# Side-chain replacements in a minibinder against RuvC

Target, crossover junction endodeoxyribonuclease RuvC from Bacteroidia: MTPTEKYRIMGIDPGTNYMGYGVLEIDGRSVRSVVLGDIDLHKLSDPYVKLRYIFERVGALIDQYAPREVALESPFFGENVQSMLKLGRAQGVAMAAALSRGLPVSEYAPMRIKQSITGRGSAAKEQVAAIVCRILSLEQPPKRLDATDGMAVALCHHFTISNPLNAAMGNERVKGLGGGKKAVSKGGSQSWEKFLREHPDREIK

Starting binder, 68 residues: MTDEELQDFLFRIFDAYEHAGNLEAGFKHAFAVLAVRRPELDPKDPADSRVLSRKVRRQALRWVAANQ

Predicted structure:
């Protein structure tokens, strides 16, 4: 059992109308939602005002929730150059808010985020939201799926850094089987055999 | 997604959550993945929840067996 060290990961799903975010807290063995929501930009017509507002709001969220790391969804090659430019600027400003506070930043492709949550890079946003809510025991889904998209980025980052062999090598060696070769644990309360024996299937909710 | 791809993903879930020491969350994650793939099953219905839970248990036991 490692000493308990709490830390938080903030995930951001960049957008030009709503920018989703989620703050995930890792506390030794547990993972929980601290907050999720969205930054509402749709009432702002001036694109430069949107960029300033994003910088200020992301900064305020960082100051309030004190994440150790920030993860963002990278821009998706989409419908046209203008939309991609607007999305890239919004992401860049959010990234700058984190970097200006000395936080490390990671980017994840949309397909990788969906793959890490659902096993399918083409999953629908509703499927991602359903799984995120169950993982984090959220009583109600948020009104806008941008919030769960932001949390999905944080979860994707957590999954990436919690498997050090994947992070250090950066390759697909873990595909197929659970890590290819499981590092032998000297036992403890963490085994799936023990967990399944101690928890009849009707009692896990 | 094929049955093999699903099994591979569930095995990754079991491995990751065992490593992190959060097996209840791992069970919930796997359950949710299976529930999304079986929309005819209602995860709030006790009988359907038992079907989904048994599938998670079967896959977790397969993963344990594969980690010889």
């Amino acid at each position: 059992m490692t000493p308990t060290e709490k830390y938080r990961i903030m995930g951001i799903d960049p957008g030009t109308n709503y920018m989703g975010y989620g703050v995930l807290e890792i506390d030794g063995r547990s993972v929980r939602s601290v907050v999720l929501g969205d930054i509402d930009l749709h009432k702002l017509s001036d694109p430069y005002v949107k960029l300033r507002y994003i910088f200020e709001r992301v900064g305020a969220l960082i100051d309030q929730y004190a994440p150790r790391e920030v993860a963002l969804e990278s821009p998706f090659f989409g419908e046209n150059v203008q939309s991609m430019l607007k999305l890239g600027r919004a992401q860049g400003v959010a990234m700058a808010a984190a970097l200006s506070r000395g936080l490390p930043v990671s980017e994840y492709a949309p397909m990788r985020i969906k793959q890490s949550i659902t096993g399918r890079g083409s999953a629908a946003k509703e499927q991602v939201a359903a799984i995120v809510c169950r993982i984090l025991s959220l009583e109600q889904p948020p009104k806008r799926l941008d919030a769960t998209d932001g949390m999905a980025v944080a979860l994707c980052h957590h999954f990436t850094i919690s498997n050090p062999l994947n992070a250090a090598m950066g390759n697909e060696r873990v595909k197929g089987l659970g890590g290819g070769k499981k590092a032998v644990s000297k036992g403890g309360s963490q085994s799936w055999e023990k967990f399944l024996r101690e928890h009849p299937d009707r009692e896990i909710k | 997604m094929t049955d093999e791809e699903l099994q591979d993903f569930l095995f990754r879930i079991f491995d990751a959550y065992e490593h992190a020491g959060n097996l209840e969350a791992g069970f919930k994650h796997a359950f949710a993945v299976l529930a999304v793939r079986r929309p005819e099953l209602d995860p709030k219905d006790p009988a359907d929840s038992r079907v989904l839970s048994r599938k998670v248990r079967r896959q977790a036991l397969r993963w344990v067996a594969a980690n010889q």

The binder has three helices. Helix 1 reaches target Ser116 through Gly119, Phe159 and Trp192. Helix 2 lies against target Ile131, Arg134, Ile135 and Phe195, while helix 3 meets target Trp192, Glu193 and Leu196.

Computation, not experiment, underlies every structure and every effect on binding reported here. Each variant is built on and compared with the incumbent, the best design so far.

## F14M

Here is what F14M does to this binder: it sharply lowers predicted affinity. In helix 1, Phe14 rests against target Trp192 and makes a backbone hydrogen bond to it. With methionine, no reliable pose emerges, suggesting that a flexible chain cannot stand in for the phenyl ring.

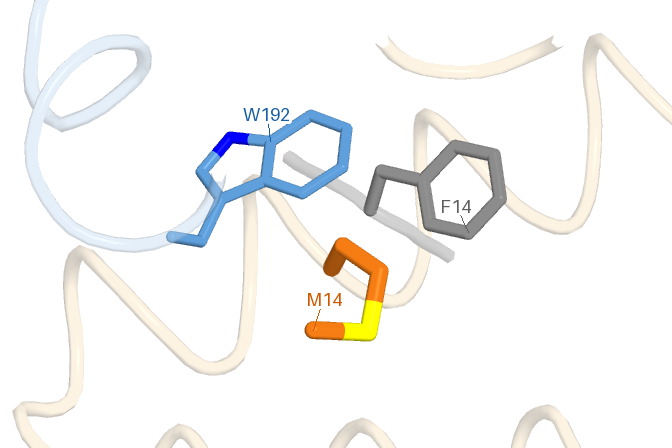
F14M beside target Trp192, with the old side chain gray, the new one orange and the target blue. Here and below, any dashes link polar atoms that lie close in one sampled model; the text goes by what most predictions agree on, which may be fewer bonds.

## F9H/D15L

The binder bearing F9H/D15L is predicted to engage the target less tightly than the incumbent does. In helix 1, Phe9 covers target Ser116 through Gly119, whereas the more polar histidine loses Ile117. Asp15 only grazes the target, while Leu15 meets target Pro164 and Val184. The pose shifts, and binder Glu18 loses its hydrogen bond to the target Trp192 backbone. Neither replacement can be blamed alone.

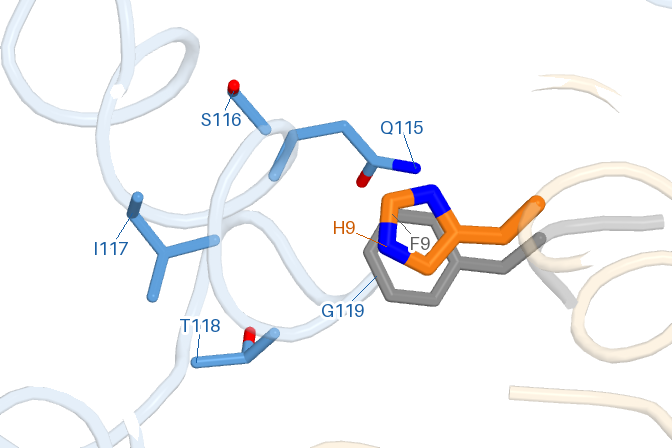
F9H beside target Gln115 through Gly119.

## F14Y

F14Y probably makes a worse binder, by prediction. The pose changes, and Tyr14 keeps neither the Trp192 interactions nor any other stable target contact. Since tyrosine adds only a hydroxyl, this and the methionine result suggest a need for a ring that is fully nonpolar.

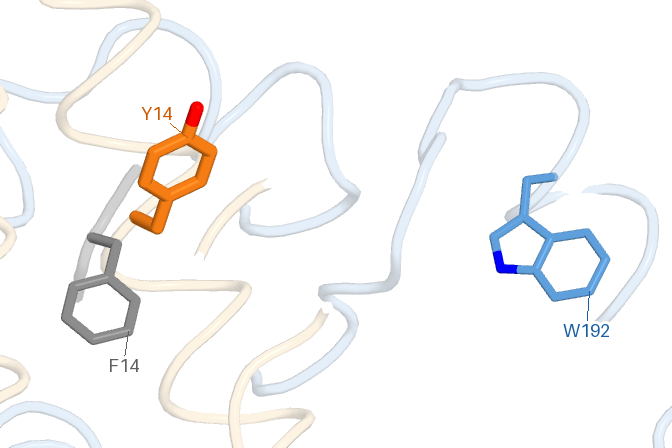
F14Y beside target Trp192.

## A16L

Annotation for A16L: predicted to be strongly affinity-enhancing. Ala16 in helix 1 makes no lasting target contact, but leucine reaches target Phe159. The longer aliphatic chain plausibly buries more of an aromatic surface that binder Tyr17 and His29 already touch. This variant becomes the incumbent.

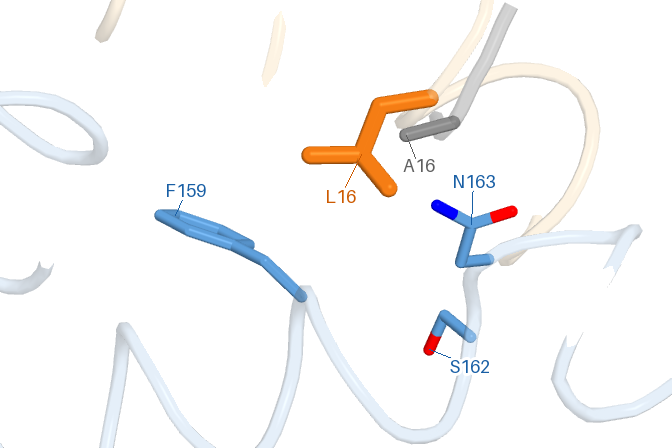
A16L with target Phe159, Ser162 and Asn163.

## R50F

R50F greatly lowers this binder's modelled affinity. Arg50 in helix 3 lies against target Ile204, and phenylalanine finds no consistent partner. Arginine's long, flexible stem may supply packing that a rigid ring cannot reproduce from this position.

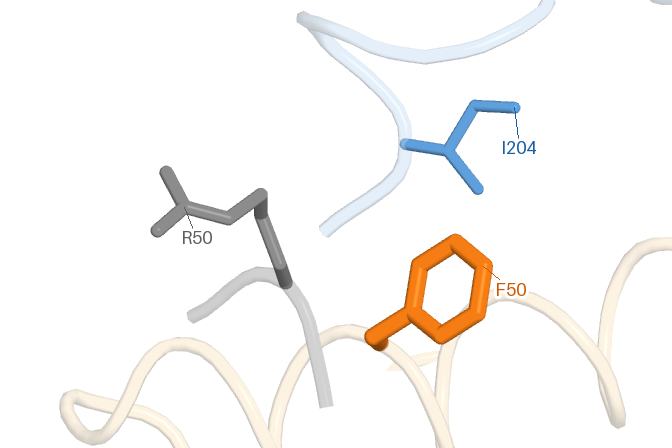
R50F near target Ile204.

## R37E

The binder bearing R37E is expected to hold the target more tightly than the incumbent does. Arg37 in helix 2 has no stable target partner, whereas glutamate forms a salt bridge with target Arg120. Complementary charge is the likely benefit, though binder Asn22 also gains a hydrogen bond between its backbone and that of target Arg29. The incumbent now carries A16L/R37E.

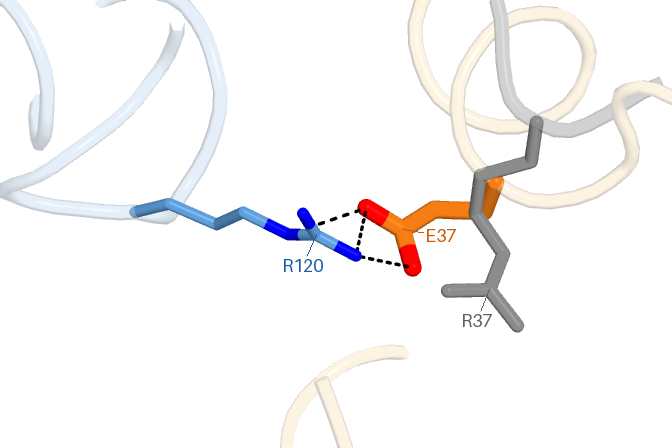
R37E beside target Arg120.

## V33L

V33L is computed to be a probable loss for binding. Val33 in helix 2 skims target Ile117, Thr118 and Ile131, and leucine settles against Thr118. Binder His29 gains packing, but Phe9 loses target Ser116, and binder Tyr17 and Glu18 lose backbone hydrogen bonds to target Gln190. The extra bulk may disturb the surrounding fit.

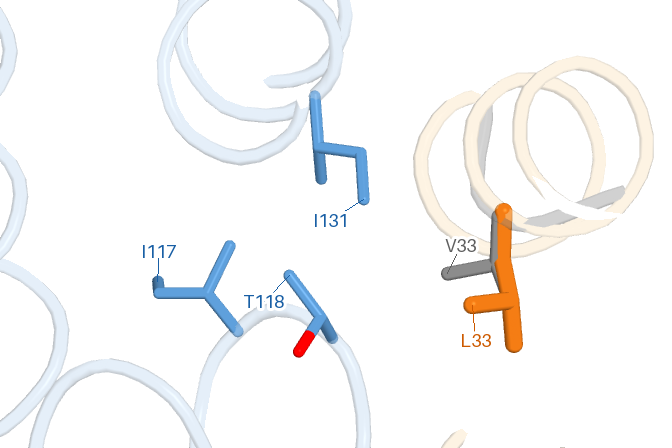
V33L among target Ile117, Thr118 and Ile131.

## K44D

Annotation for K44D: approximately affinity-neutral in prediction. Lys44, in the loop between helices 2 and 3, has no persistent target contact, while aspartate forms a salt bridge with target Arg134. The cost of stripping water from the charges may offset their attraction. The incumbent stays.

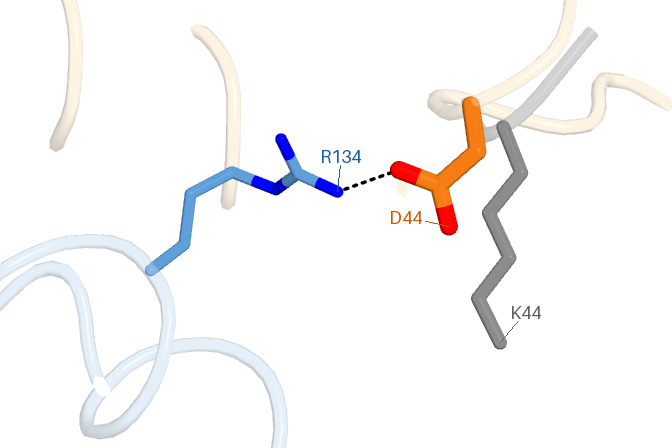
K44D beside target Arg134.

## M1Q/E37R

Here is what M1Q/E37R does: it lowers computed affinity by a wide margin. The binder's terminal Met1 touches target Gly119 and Arg120; glutamine keeps only Arg120, adding a hydrogen bond to it. Binder Arg37 hydrogen-bonds to the target Thr118 backbone but trades the salt bridge for a positive charge close to Arg120. The pose shifts, and binder Phe14 loses its backbone bond to target Trp192. Repulsion fits the R37E result, although M1Q may contribute.

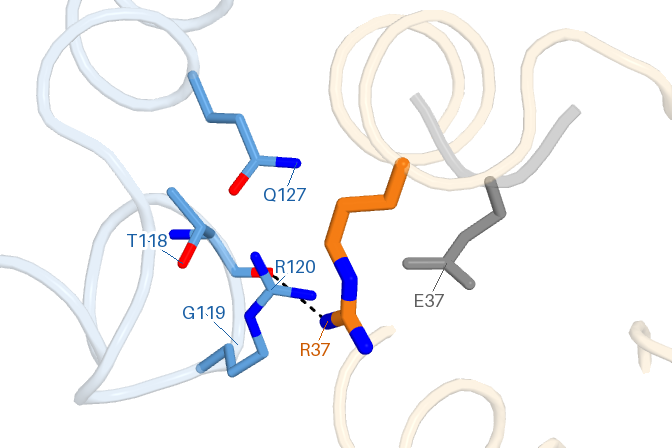
E37R with target Thr118, Gly119, Arg120 and Gln127.

## R54E

With R54E, the binder is predicted to engage the target about as tightly as the incumbent does. Arg54 in helix 3 brushes target Asp201, and glutamate brushes target Arg202 instead. The position seems too peripheral for charge reversal to matter, and the replacement is not kept.

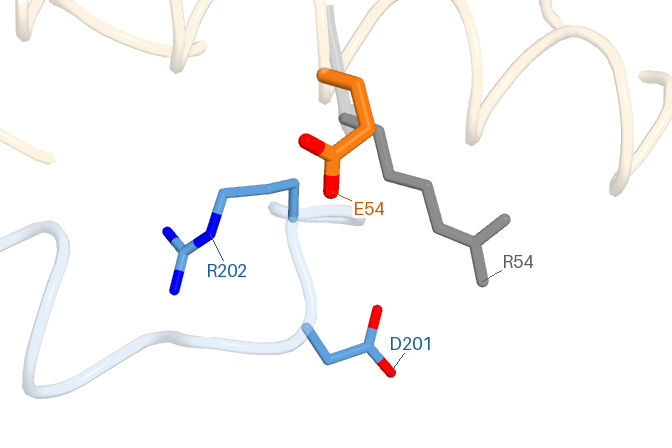
R54E near target Asp201 and Arg202.

## R12Q/G21A

R12Q/G21A is probably a much worse binder, as modelled. In the incumbent, Arg12 in helix 1 has no steady partner, while the backbone of loop residue Gly21 hydrogen-bonds to target Arg29 and Gln190. The variant cannot be placed with confidence. Glycine may permit a turn that alanine strains, but the two replacements are not tested separately.

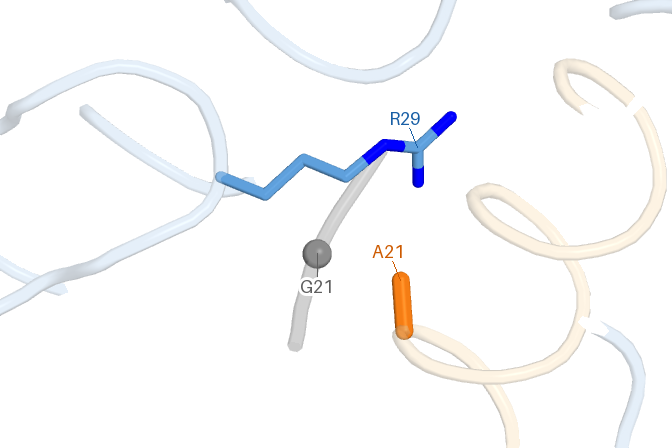
G21A near target Arg29, with the variant laid onto the incumbent's pose.

## F31Y

Annotation for F31Y: expected to be roughly affinity-neutral. Either ring at this helix 2 position lies against target Arg134, and tyrosine also reaches target Lys205. There appears to be room for a hydroxyl but little reward for it, so Phe31 stays.

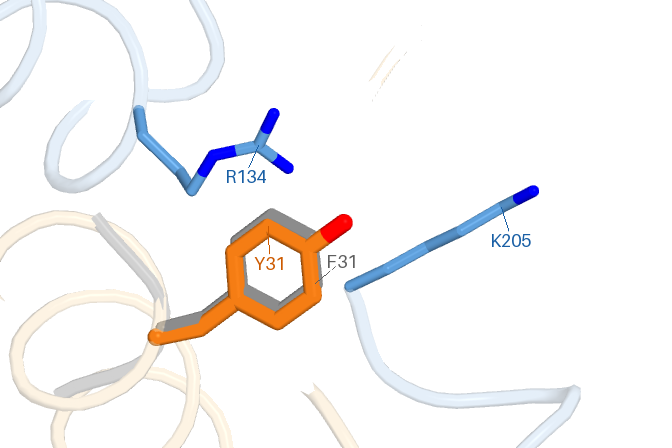
F31Y with target Arg134 and Lys205.

## K28E

K28E leaves predicted affinity essentially unchanged. Lys28 in helix 2 leans on target Arg134 and hydrogen-bonds to target Ser137. Glutamate keeps the packing and exchanges the hydrogen bond for salt bridges with target Arg134 and Arg202. Gains and losses may cancel, and the incumbent stands.

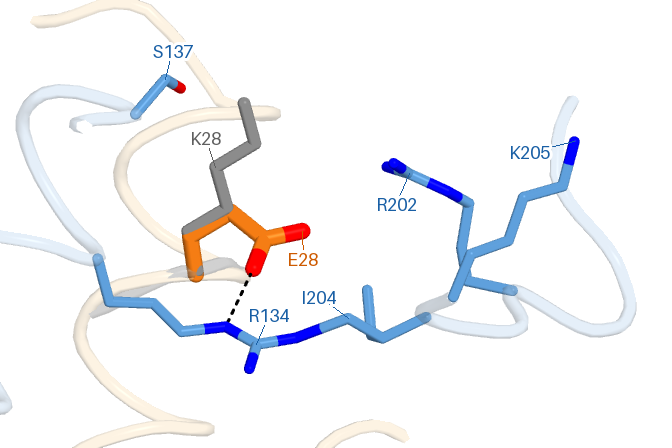
K28E with target Arg134, Ser137, Arg202, Ile204 and Lys205.

## Y17H/R54Y

The binder bearing Y17H/R54Y is modelled as binding less tightly than the incumbent. In helix 1, His17 retains tyrosine's contact with target Phe159 but not its backbone hydrogen bond to target Gln190. Neighboring Glu18 loses backbone bonds to target Arg29 and Gln190. In helix 3, Tyr54 gives up a marginal contact with target Asp201. The earlier tolerance at position 54 makes the smaller ring at 17 the likelier cause, without isolating it.

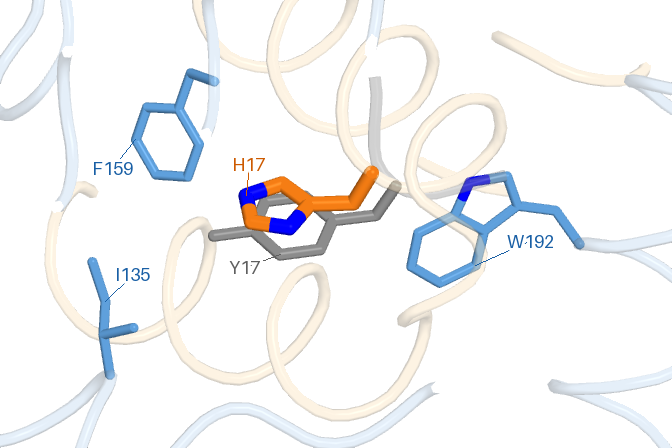
Y17H among target Ile135, Phe159 and Trp192.

## Y17M

The prediction for Y17M is probably a far weaker binder. Methionine hardly reaches target Phe159, the pose shifts, and binder positions 14, 17 and 18 lose backbone hydrogen bonds. A broad aromatic ring at 17 may be what holds this part of helix 1 in place.

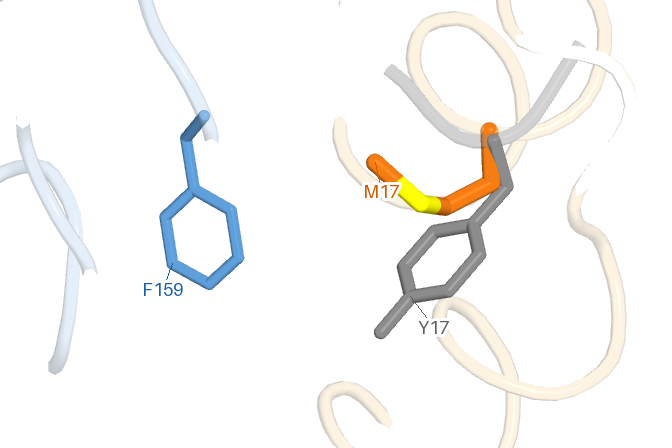
Y17M beside target Phe159, with the old binder laid onto the new pose.

## A20M/K44D

Annotation for A20M/K44D: computed to be affinity-enhancing. At the end of helix 1, Ala20 touches target Ser162, and methionine extends to target His158 as well. Binder Asp44 again pairs with target Arg134. Because K44D alone is neutral on the same incumbent, the gain likely comes from Met20's added packing, by itself or together with Asp44.

Binder Tyr17 and Glu18 lose their backbone bonds to target Gln190 here too, so that loss alone cannot explain the earlier setbacks. Both replacements enter the incumbent.

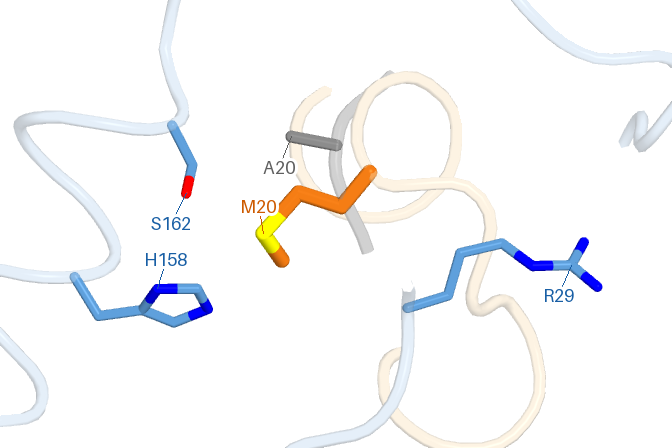
A20M with target Arg29, His158 and Ser162.

## N22H

Here is what N22H does to this binder: it steeply lowers expected affinity. Asn22, in the loop after helix 1, hydrogen-bonds to the target Arg29 backbone. Histidine bonds to the backbones of target Gly28 and Arg29 and touches target Arg29 and Ser30. Elsewhere, binder Trp63 gains contacts, while Phe9 loses target Ser116 and binder Phe27 loses target Trp192. Fitting the ring may cost useful packing, though the contacts do not clearly explain so large a drop.

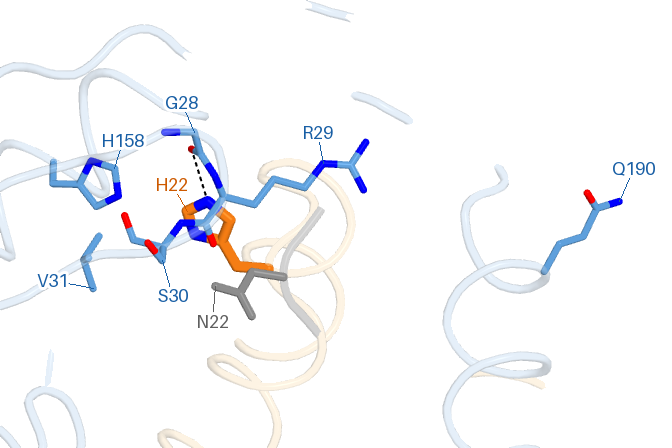
N22H with target Gly28 through Val31, His158 and Gln190.

## A16L/A20M/R37E/K44D

The best design overall carries these four replacements. It ranks far above the start in predicted binding, and its interface is modelled with confidence.

Final binder: MTDEELQDFLFRIFDLYEHMGNLEAGFKHAFAVLAVERPELDPDDPADSRVLSRKVRRQALRWVAANQ

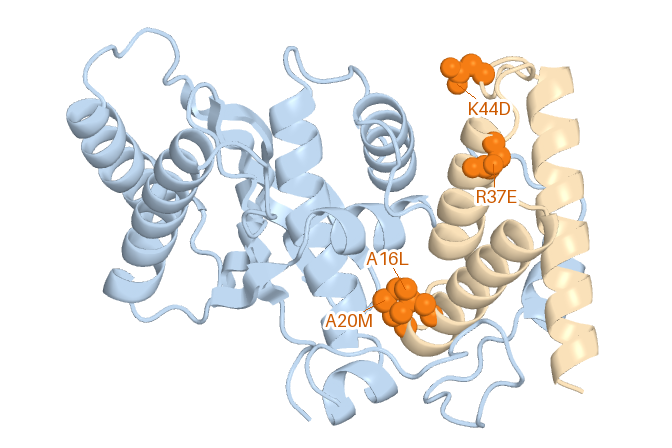
The final complex, with the target pale blue, the binder pale orange and the A16L/A20M/R37E/K44D side chains as orange spheres.

## What this target wants from a binder

The predictions favor nonpolar coverage of two target patches. At target Trp192, they favor phenylalanine at binder position 14, accompanied by binder Leu23, Phe27 and Trp63, which are not varied here. Around target His158, Phe159 and Ser162, they favor leucine at 16, tyrosine at 17 and methionine at 20, the last tested only alongside Asp44.

Among charged positions, the preference is for glutamate at binder 37, facing target Arg120, and for keeping Arg50. New salt bridges to target Arg134 bring no clear predicted gain by themselves, and binder positions 28, 31 and 54 each tolerate the single replacement tried.

The predictions also favor compact residues at binder Val33 and Asn22 and, on the weaker evidence of paired replacements, keeping Phe9 and Gly21. They disfavor methionine in place of the rings at 14 and 17, a hydroxyl on the ring at 14, phenylalanine at 50, positive charge facing target Arg120, and extra bulk that adds local contacts while loosening the packing elsewhere.